Q: Which surface does this 94-residue minibinder cover? Its target is an HTH hxlR-type domain-containing protein from Bacillaceae.

Target sequence: MDQKKICPRFEKALKILNHRWNTLLIFQLLDGPQRYSVIKNQLNISSRVLTERLKELETEEIVLRTVIPSTPVVIEYELTEKGYALAPVLKAIEQWSSEWVAITEK

Starting binder: SDEQRRQQDRYLRRMIARLRRRIALGREYGVDEAEIRAIEEVIREMEAFLADPDADEEDFRRLIRDVMRARRRFGRVLHRSFALSEEERRRRRR

Folding the sequences together gives this model.
């Protein structure tokens, strides 16, 4: 029996969190619902990358894209309950980084 | 139109359910009850819209402005609650 077998669920979670922009997007959305342009500007992320990452996070049910039926229509992104469950994980990474990660001067 | 009003009603019902789940999460993390009451007031505004067959597009736009503002405020409050302490959260689940 292989004692080092990795749980498939944990491996999938790591694939999601290992992508730089996925974690930064989730962290950004901890502040509540935001429009595409607000997310793009605050993260300084290209539209191509932002669209790809939001689509992946929607597929994983971490992010919800909401169409508000007003005139004109408003599109917002927010975390689902599944997405908010990652908050303690991201806060722990943030805390660990503040203690252990050195910032290299440019 | 009747179809647009049906879409608005569906959105509001889904949003009320979602906000109630956010309130429960907020209470779990110790969000101040004043912030909980503020978001509950917005839920009552959405319920009032749902109950008013004469509410029009301008009423909906005004409601959505208030809802969006309240959701953003509550999101920031909730986020700060996560930042306070992982240790405090663990103690509360005992």
């Amino acid at each position: 029996m292989d004692q080092k077998k990795i749980c498939p669920r944990f491996e999938k979670a790591l694939k999601i969190l290992n992508h730089r922009w996925n974690t930064l997007l989730i962290f950004q959305l901890l502040d509540g619902p935001q429009r595409y342009s607000v997310i793009k500007n605050q993260l300084n992320i290209s539209s191509r990358v932002l669209t790809e990452r939001l689509k992946e996070l929607e597929t994983e049910e971490i992010v919800l894209r909401t169409v508000i039926p007003s005139t004109p229509v408003v599109i917002e992104y927010e975390l689902t309950e599944k997405g908010y469950a990652l908050a303690p994980v991201l806060k722990a990474i943030e805390q660990w980084s503040s203690e252990w990660v050195a910032i290299t001067e440019k | 139109s009747d179809e647009q009003r049906r879409q608005q009603d569906r959105y509001l019902r889904r949003m009320i359910a979602r906000l109630r789940r956010r309130i429960a999460l907020g209470r779990e993390y110790g969000v101040d009850e004043a912030e909980i009451r503020a978001i509950e007031e917005v839920i009552r505004e959405m319920e009032a819209f749902l109950a008013d067959p004469d509410a029009d597009e301008e009423d909906f736009r005004r409601l959505i402005r208030d809802v969006m503002r309240a959701r953003r405020r509550f999101g920031r409050v909730l986020h700060r609650s996560f930042a306070l302490s992982e240790e405090e959260r663990r103690r509360r689940r005992r």

A: The binder's first and third helices lie across the target's strands, neighboring loops and a helix, from Pro69 past the acidic pair Glu76 and Glu78 to Tyr84. Every structure and binding outcome here is computed rather than measured. Each mutant is compared with the parent sequence, the best design so far.

Q: Do p.Gln4Leu, p.Tyr29Met and p.Met68Asn in the binder leave binding unchanged?

A: No, predicted binding goes down. Asn68 hydrogen-bonds to target Glu76 but loses methionine's contact with Ile68, possibly a poor exchange. Leu4 trades a hydrogen bond to target Thr71 for contact with Pro69, while position 29 loses its faint touch on target Pro88.

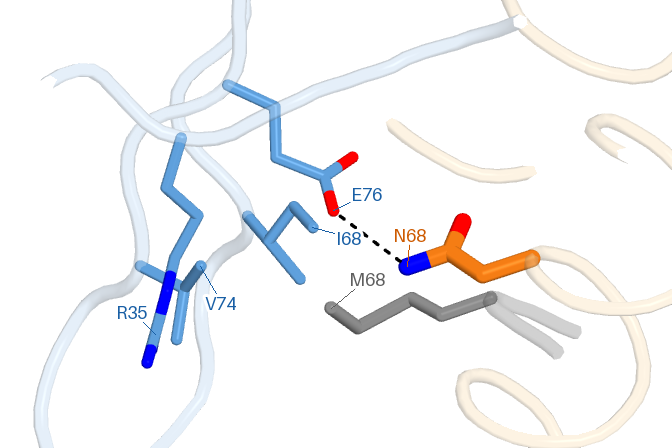
Here p.Met68Asn appears near target Ile68 and Glu76, with the old side chain gray, the new orange and target residues blue. Throughout, dashed lines are the polar contacts of just the one model drawn; the text follows the consensus of the predictions, so the two can differ.

Q: Would the p.Leu25Gln, p.Arg76Glu, p.Phe82His mutant be preferred over the parent sequence?

A: No, the parent is predicted to bind far better, and the mutant cannot be placed reliably. Leu25 and Phe82 offer target Tyr84 nonpolar surfaces, which polar replacements may spoil. Glutamate at binder position 76 could also repel target Asp31.

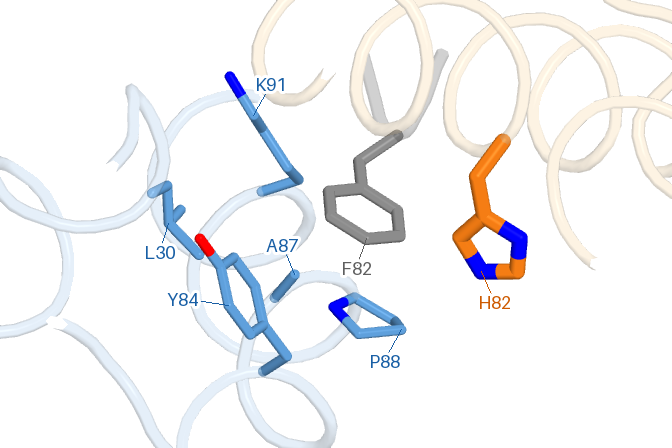
The p.Phe82His site is shown with target Tyr84 and Ala87.

Q: What are p.Ile64Met, p.Met68Gln, p.Gly75Arg and p.Ala83Asn likely to do to binding?

A: Diminish it greatly, according to the prediction, which finds no dependable arrangement. The parent's Gly75 lies near target Leu30, Asp31 and Gly32, where arginine may not fit. Two side chains covering target Ile68 also change.

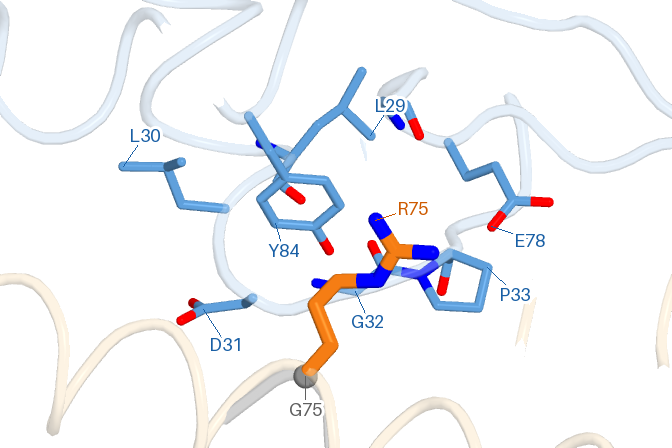
The p.Gly75Arg mutant is overlaid on the parent's pose near target Leu30, Asp31 and Gly32.

Q: Does binding stay the same with p.Gln7Asn, p.Gln8Tyr, p.Arg22Asp and p.Met68Asp?

A: No, computed binding falls sharply, and the binder's placement is uncertain. The parent's glutamines meet target Pro69, and its Arg22 hydrogen-bonds to the target's Leu79 backbone. Both new aspartates would sit near an already acidic surface, suggesting repulsion.

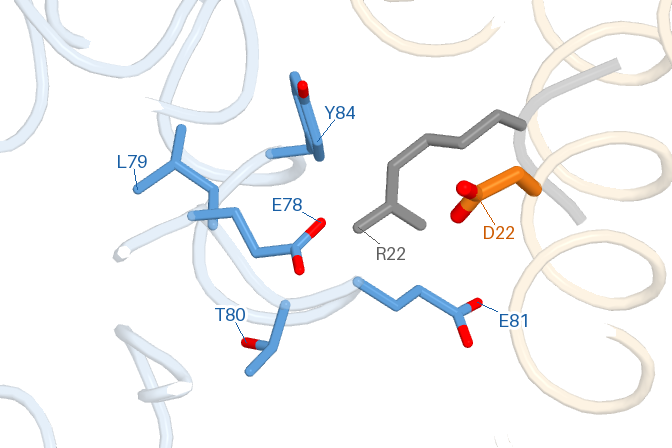
Target Glu78, Leu79 and Tyr84 are drawn around p.Arg22Asp.

Q: Would p.Glu57Asp with p.Phe60Leu be favored for engaging the target?

A: No, the parent is expected to bind better. The shorter Asp57 loses the hydrogen bonds to target Thr71. Phe60 rests against target Ile68, Pro69 and Ser70, whereas leucine only grazes Pro69, so holding this loop may take reach.

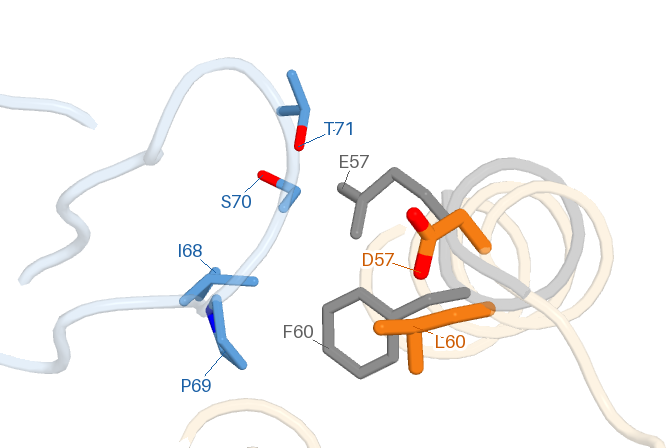
Both p.Phe60Leu and p.Glu57Asp appear beside target Ile68 through Thr71.

Q: How are p.Arg61Leu and p.Arg71Gln likely to affect binding?

A: They are predicted to weaken it greatly. Leu61 cannot keep the hydrogen bond to the target's Thr71 backbone. Gln71 still touches target Pro33 but loses the salt bridges to Glu76 and Glu78, probably a substantial cost.

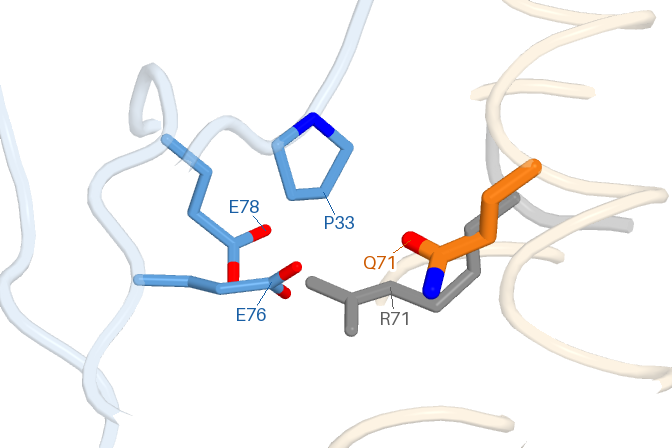
Target Pro33, Glu76 and Glu78 surround p.Arg71Gln.

Q: Do p.Tyr11Arg, p.Arg18Trp, p.Glu57Asp and p.Phe60Leu leave binding unchanged?

A: No, modelled binding drops steeply, and the binder sits differently. Position 11 leaves target Thr66, Ile68 and Pro69 for a salt bridge with Asp31. Trp18 meets target Pro33 and Glu76 instead of Glu78, while positions 57 and 60 disengage.

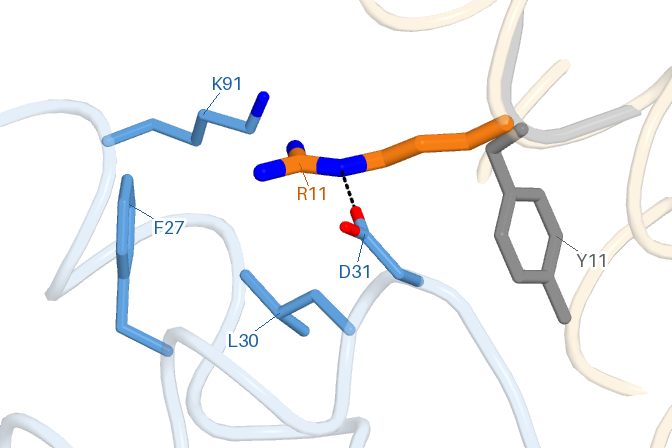
The parent is overlaid on the mutant's pose, showing p.Tyr11Arg near target Leu30 and Asp31.

Q: Would the p.Arg71Lys, p.Arg76Tyr mutant be preferred?

A: No, predicted binding strongly favors the parent. Lys71 keeps the salt bridges to target Glu76 and Glu78, but Tyr76 only brushes target Asp31, and binder Arg18 loses its bridge to target Glu78. These contacts only partly explain so large a drop.

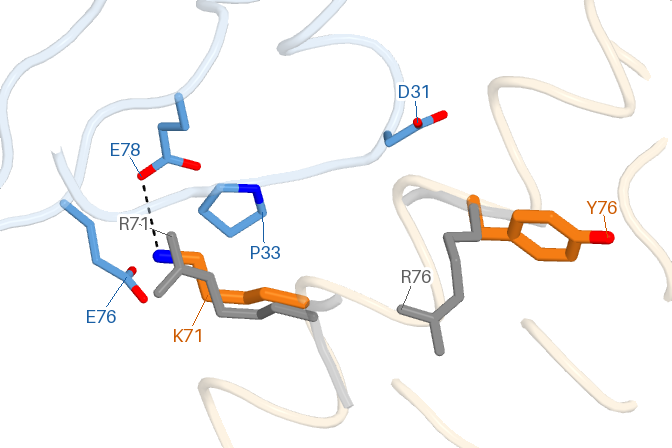
Here p.Arg71Lys and p.Arg76Tyr appear with target Asp31, Glu76 and Glu78.

Q: What is the likely effect of p.Gln4Arg, p.Arg61Lys, p.Arg71Tyr and p.Phe82Asn?

A: Weaker predicted binding. Arg4 and Lys61 maintain hydrogen bonds to target Thr71, but Tyr71 replaces the salt bridges with a hydrogen bond to target Glu78. Binder positions 25, 78 and 82 all release target Tyr84, and either loss could contribute.

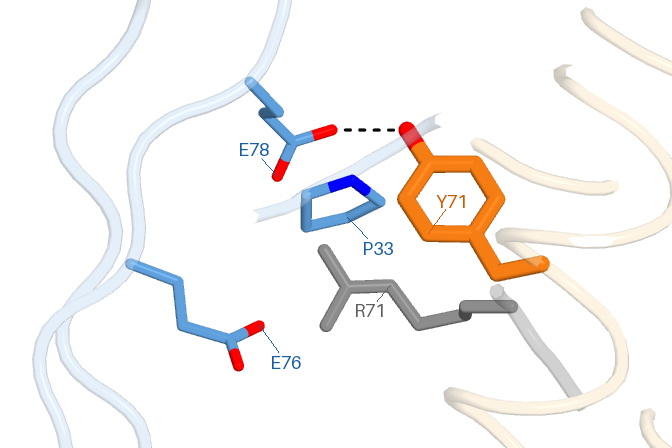
The p.Arg71Tyr site is drawn with target Pro33, Glu76 and Glu78.

Q: Is binding unchanged by p.Gln8Glu, p.Arg71His, p.Leu78Ala and p.Ala83Arg?

A: No, computed binding goes far down, with no trustworthy pose. Histidine, short and mostly neutral, probably cannot reproduce Arg71's salt bridges, and Ala78 offers target Tyr84 less surface than leucine does.

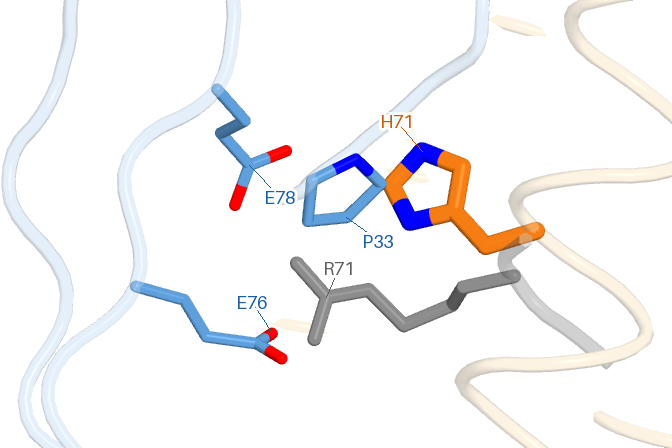
Target Pro33, Glu76 and Glu78 frame p.Arg71His.

Q: Would p.Arg22Tyr with p.Met68Tyr be preferred over the parent sequence?

A: Yes, this mutant is predicted to bind better and becomes the parent sequence. Tyr22 keeps arginine's contacts with the target's Leu79 backbone and Tyr84, adding a hydrogen bond to Glu78. Tyr68 stays against target Glu76 and exchanges Ile68 for Pro33. Rings with polar tips may suit this mixed surface, though neither mutation is tested alone.

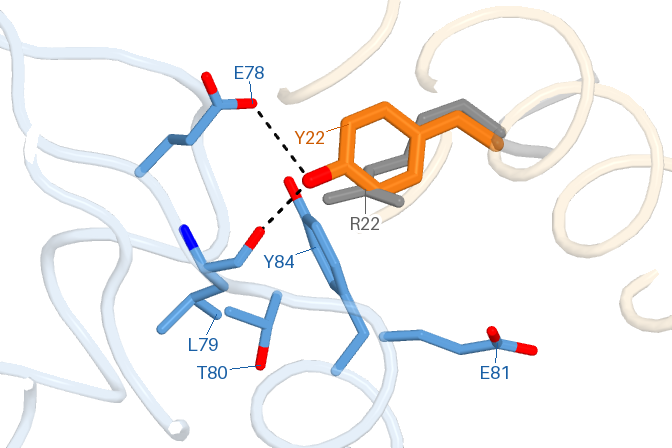
Here p.Arg22Tyr appears beside target Glu78, Leu79 and Tyr84.

Q: What are p.Arg18Leu and p.Arg90Gln likely to do?

A: They are expected to diminish binding. Arg18 lies against target Leu64 and forms a salt bridge with Glu78, while leucine hardly reaches either. Binder position 90 has no lasting contact in either form, which points to Arg18 as the loss that matters.

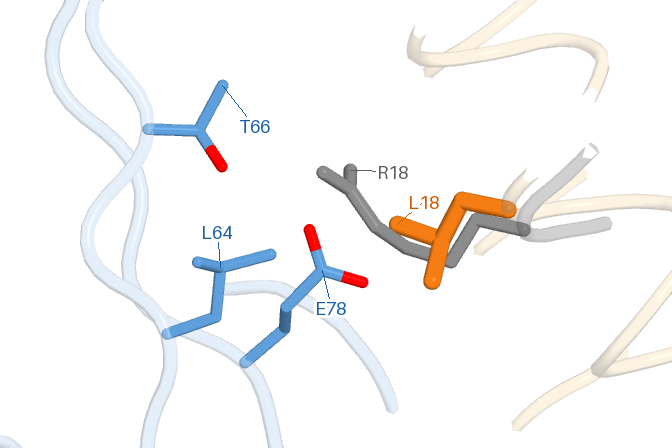
Target Leu64, Thr66 and Glu78 are shown around p.Arg18Leu.

Q: Do p.Tyr11Phe, p.Arg72Gln and p.His79Ala leave binding as it is?

A: No, predicted binding goes up, and all three carry forward. Phe11 keeps tyrosine's contacts with target Thr66, Ile68 and Pro69, so the hydroxyl seems dispensable. Gln72 holds the target's Pro33 backbone but releases Asp31 and Gln34. Ala79 gives up target Phe27, Asp31 and Lys91, retaining Leu30 and gaining Tyr84. The contacts do not clearly explain the improvement.

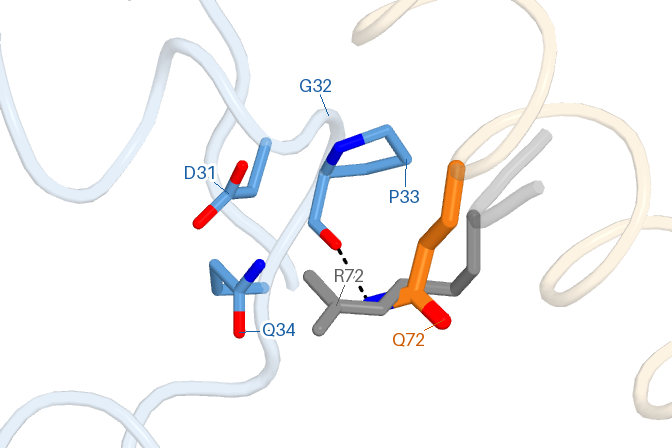
The p.Arg72Gln site appears with target Asp31 through Gln34.

Q: Would a mutant with p.Phe60Arg, p.Arg61Phe, p.Ala79Arg and p.Glu86Asp be favored?

A: No, the parent's modelled binding is far better, and the mutant has no convincing placement. Arginines replace nonpolar groups facing target Ile68 and Leu30, perhaps burying charge. Phe61's side chain also cannot hydrogen-bond to target Thr71.

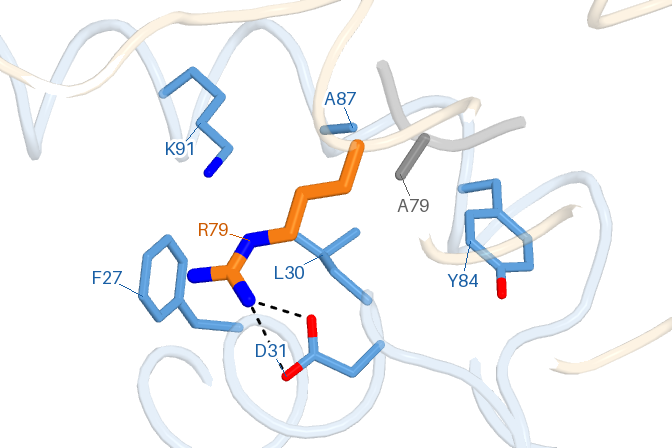
Target Leu30, Tyr84 and Lys91 surround p.Ala79Arg.

Q: What would p.Asp66His and p.Phe82Val probably do to binding?

A: Likely nothing: predicted binding is about the same, so the parent stays. Binder position 66 remains off the interface. Val82 only skims target Tyr84 and Ala85, while binder Ala83 gains contact with target Ala87, so the Phe82 ring appears nonessential here.

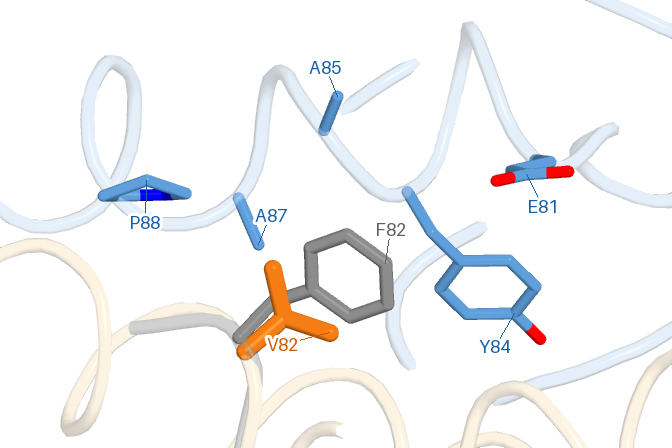
Here p.Phe82Val is drawn near target Tyr84, Ala85 and Pro88.

Q: Does binding hold steady with p.Phe11Trp, p.Tyr22Phe and p.Arg71Pro?

A: No, it is predicted to fall sharply. Trp11 adds a hydrogen bond to the target's Val67 backbone, but Phe22 loses the one to target Leu79. Pro71 removes the salt bridges to the acidic pair and may distort the binder's helix.

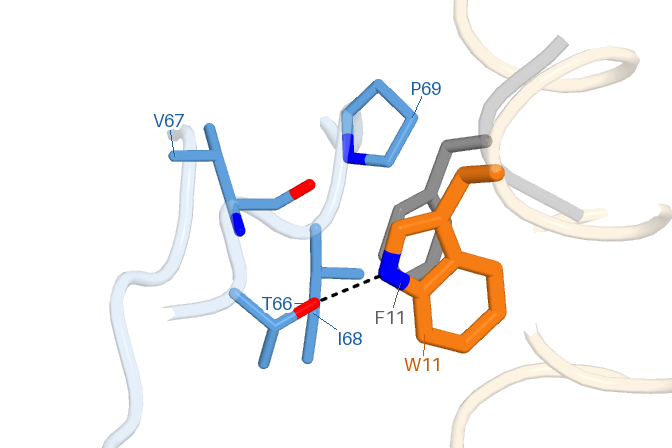
Target Thr66 through Pro69 are shown beside p.Phe11Trp.

Q: Would p.Gln4Leu, p.Arg18Val and p.Tyr68Asp make a preferable binder?

A: No, the parent is expected to bind far better. Leu4 drops glutamine's hydrogen bonds, and Val18 loses target Leu64, Thr66 and Glu78. The parent's Tyr68 now spans target Pro33 through Arg35 and Glu76, whereas aspartate puts a negative charge beside that glutamate, probably repelling it.

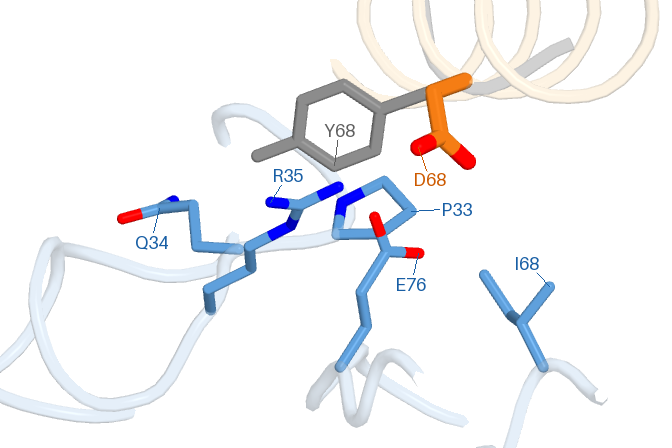
The p.Tyr68Asp site appears with target Pro33, Arg35 and Glu76.

Q: What are p.Tyr68His, p.Arg71Tyr, p.Arg76Tyr and p.Phe82Leu likely to do?

A: Greatly reduce predicted binding. His68 hydrogen-bonds to target Glu76 and Tyr71 to target Glu78, apparently poor substitutes for broad ring contact and salt bridges. Tyr76 scarcely reaches target Asp31, although Leu82 still meets target Tyr84.

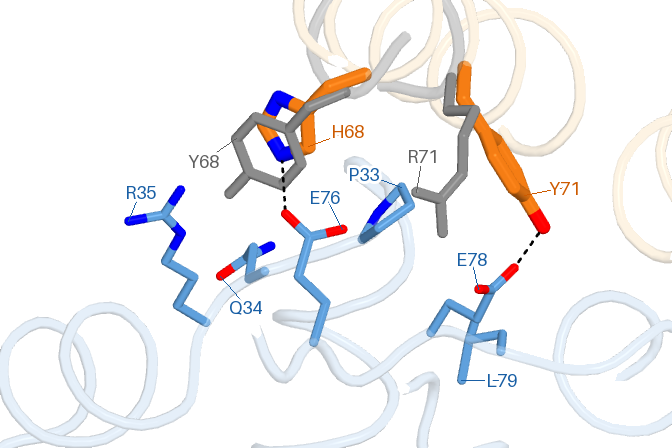
Both p.Arg71Tyr and p.Tyr68His are drawn with target Pro33, Glu76 and Glu78.

Q: Do p.Gln4Leu, p.Gln7Ala, p.Leu19Val and p.Arg65Asp leave binding unchanged?

A: No, computed binding goes up, and this mutant becomes the parent sequence. Asp65 forms a salt bridge with target Arg35, where Arg65 has no stable contact. Leu4 gives up hydrogen bonds but, like Ala7, rests on target Pro69, and Val19 stays off the interface. The new charge pair is a plausible cause, though it is not isolated.

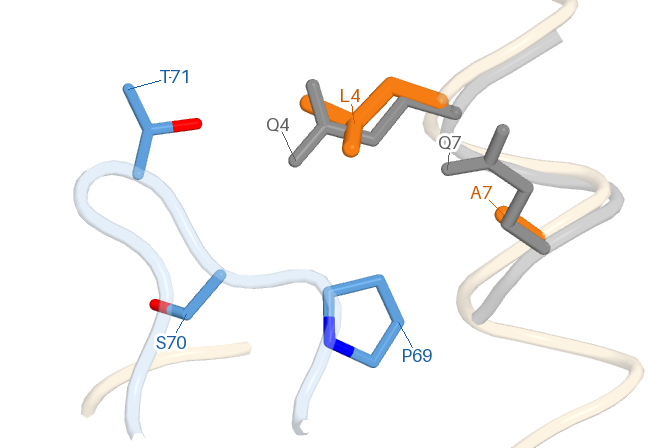
Here p.Gln4Leu and p.Gln7Ala appear beside target Pro69, Ser70 and Thr71.

Q: Which design is best overall?

A: That last mutant, which has a confidently modelled interface and is predicted to bind far better than the start. It carries p.Gln4Leu, p.Gln7Ala, p.Tyr11Phe, p.Leu19Val, p.Arg22Tyr, p.Arg65Asp, p.Met68Tyr, p.Arg72Gln and p.His79Ala.

Final binder: SDELRRAQDRFLRRMIARVRRYIALGREYGVDEAEIRAIEEVIREMEAFLADPDADEEDFRRLIDDVYRARQRFGRVLARSFALSEEERRRRRR

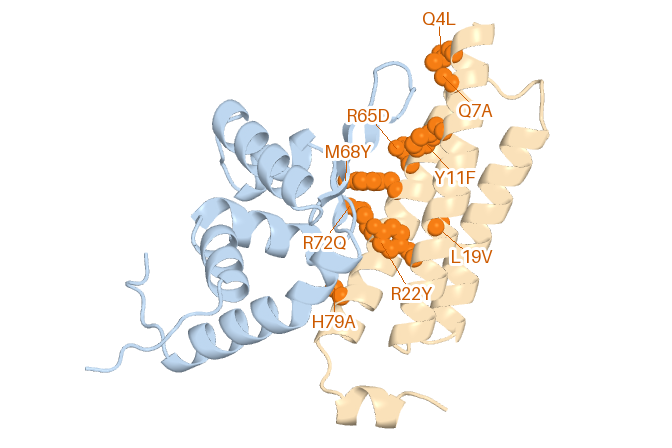
The final complex shows the target pale blue, the binder pale orange and side chains differing from the start as orange spheres.

Q: What does this target want from a binder?

A: The predictions favor arginines at binder positions 18 and 71 facing the target's acidic strand, with aspartate at 65 opposite target Arg35. They favor tyrosines at 22 and 68, which combine ring contact with hydrogen bonds to the target's backbone. Nonpolar Phe11, Phe60 and Ile64 cover the target's Ile68 region, while binder Leu78, Ala79 and Phe82 gather around target Tyr84, with valine tolerated at 82.

Because the mutations come in groups, individual preferences remain inferences. Still, the predictions argue against replacing either of those arginines, placing aspartate at binder position 22 or 68, crowding Gly75, or putting charged and polar side chains into the nonpolar patches.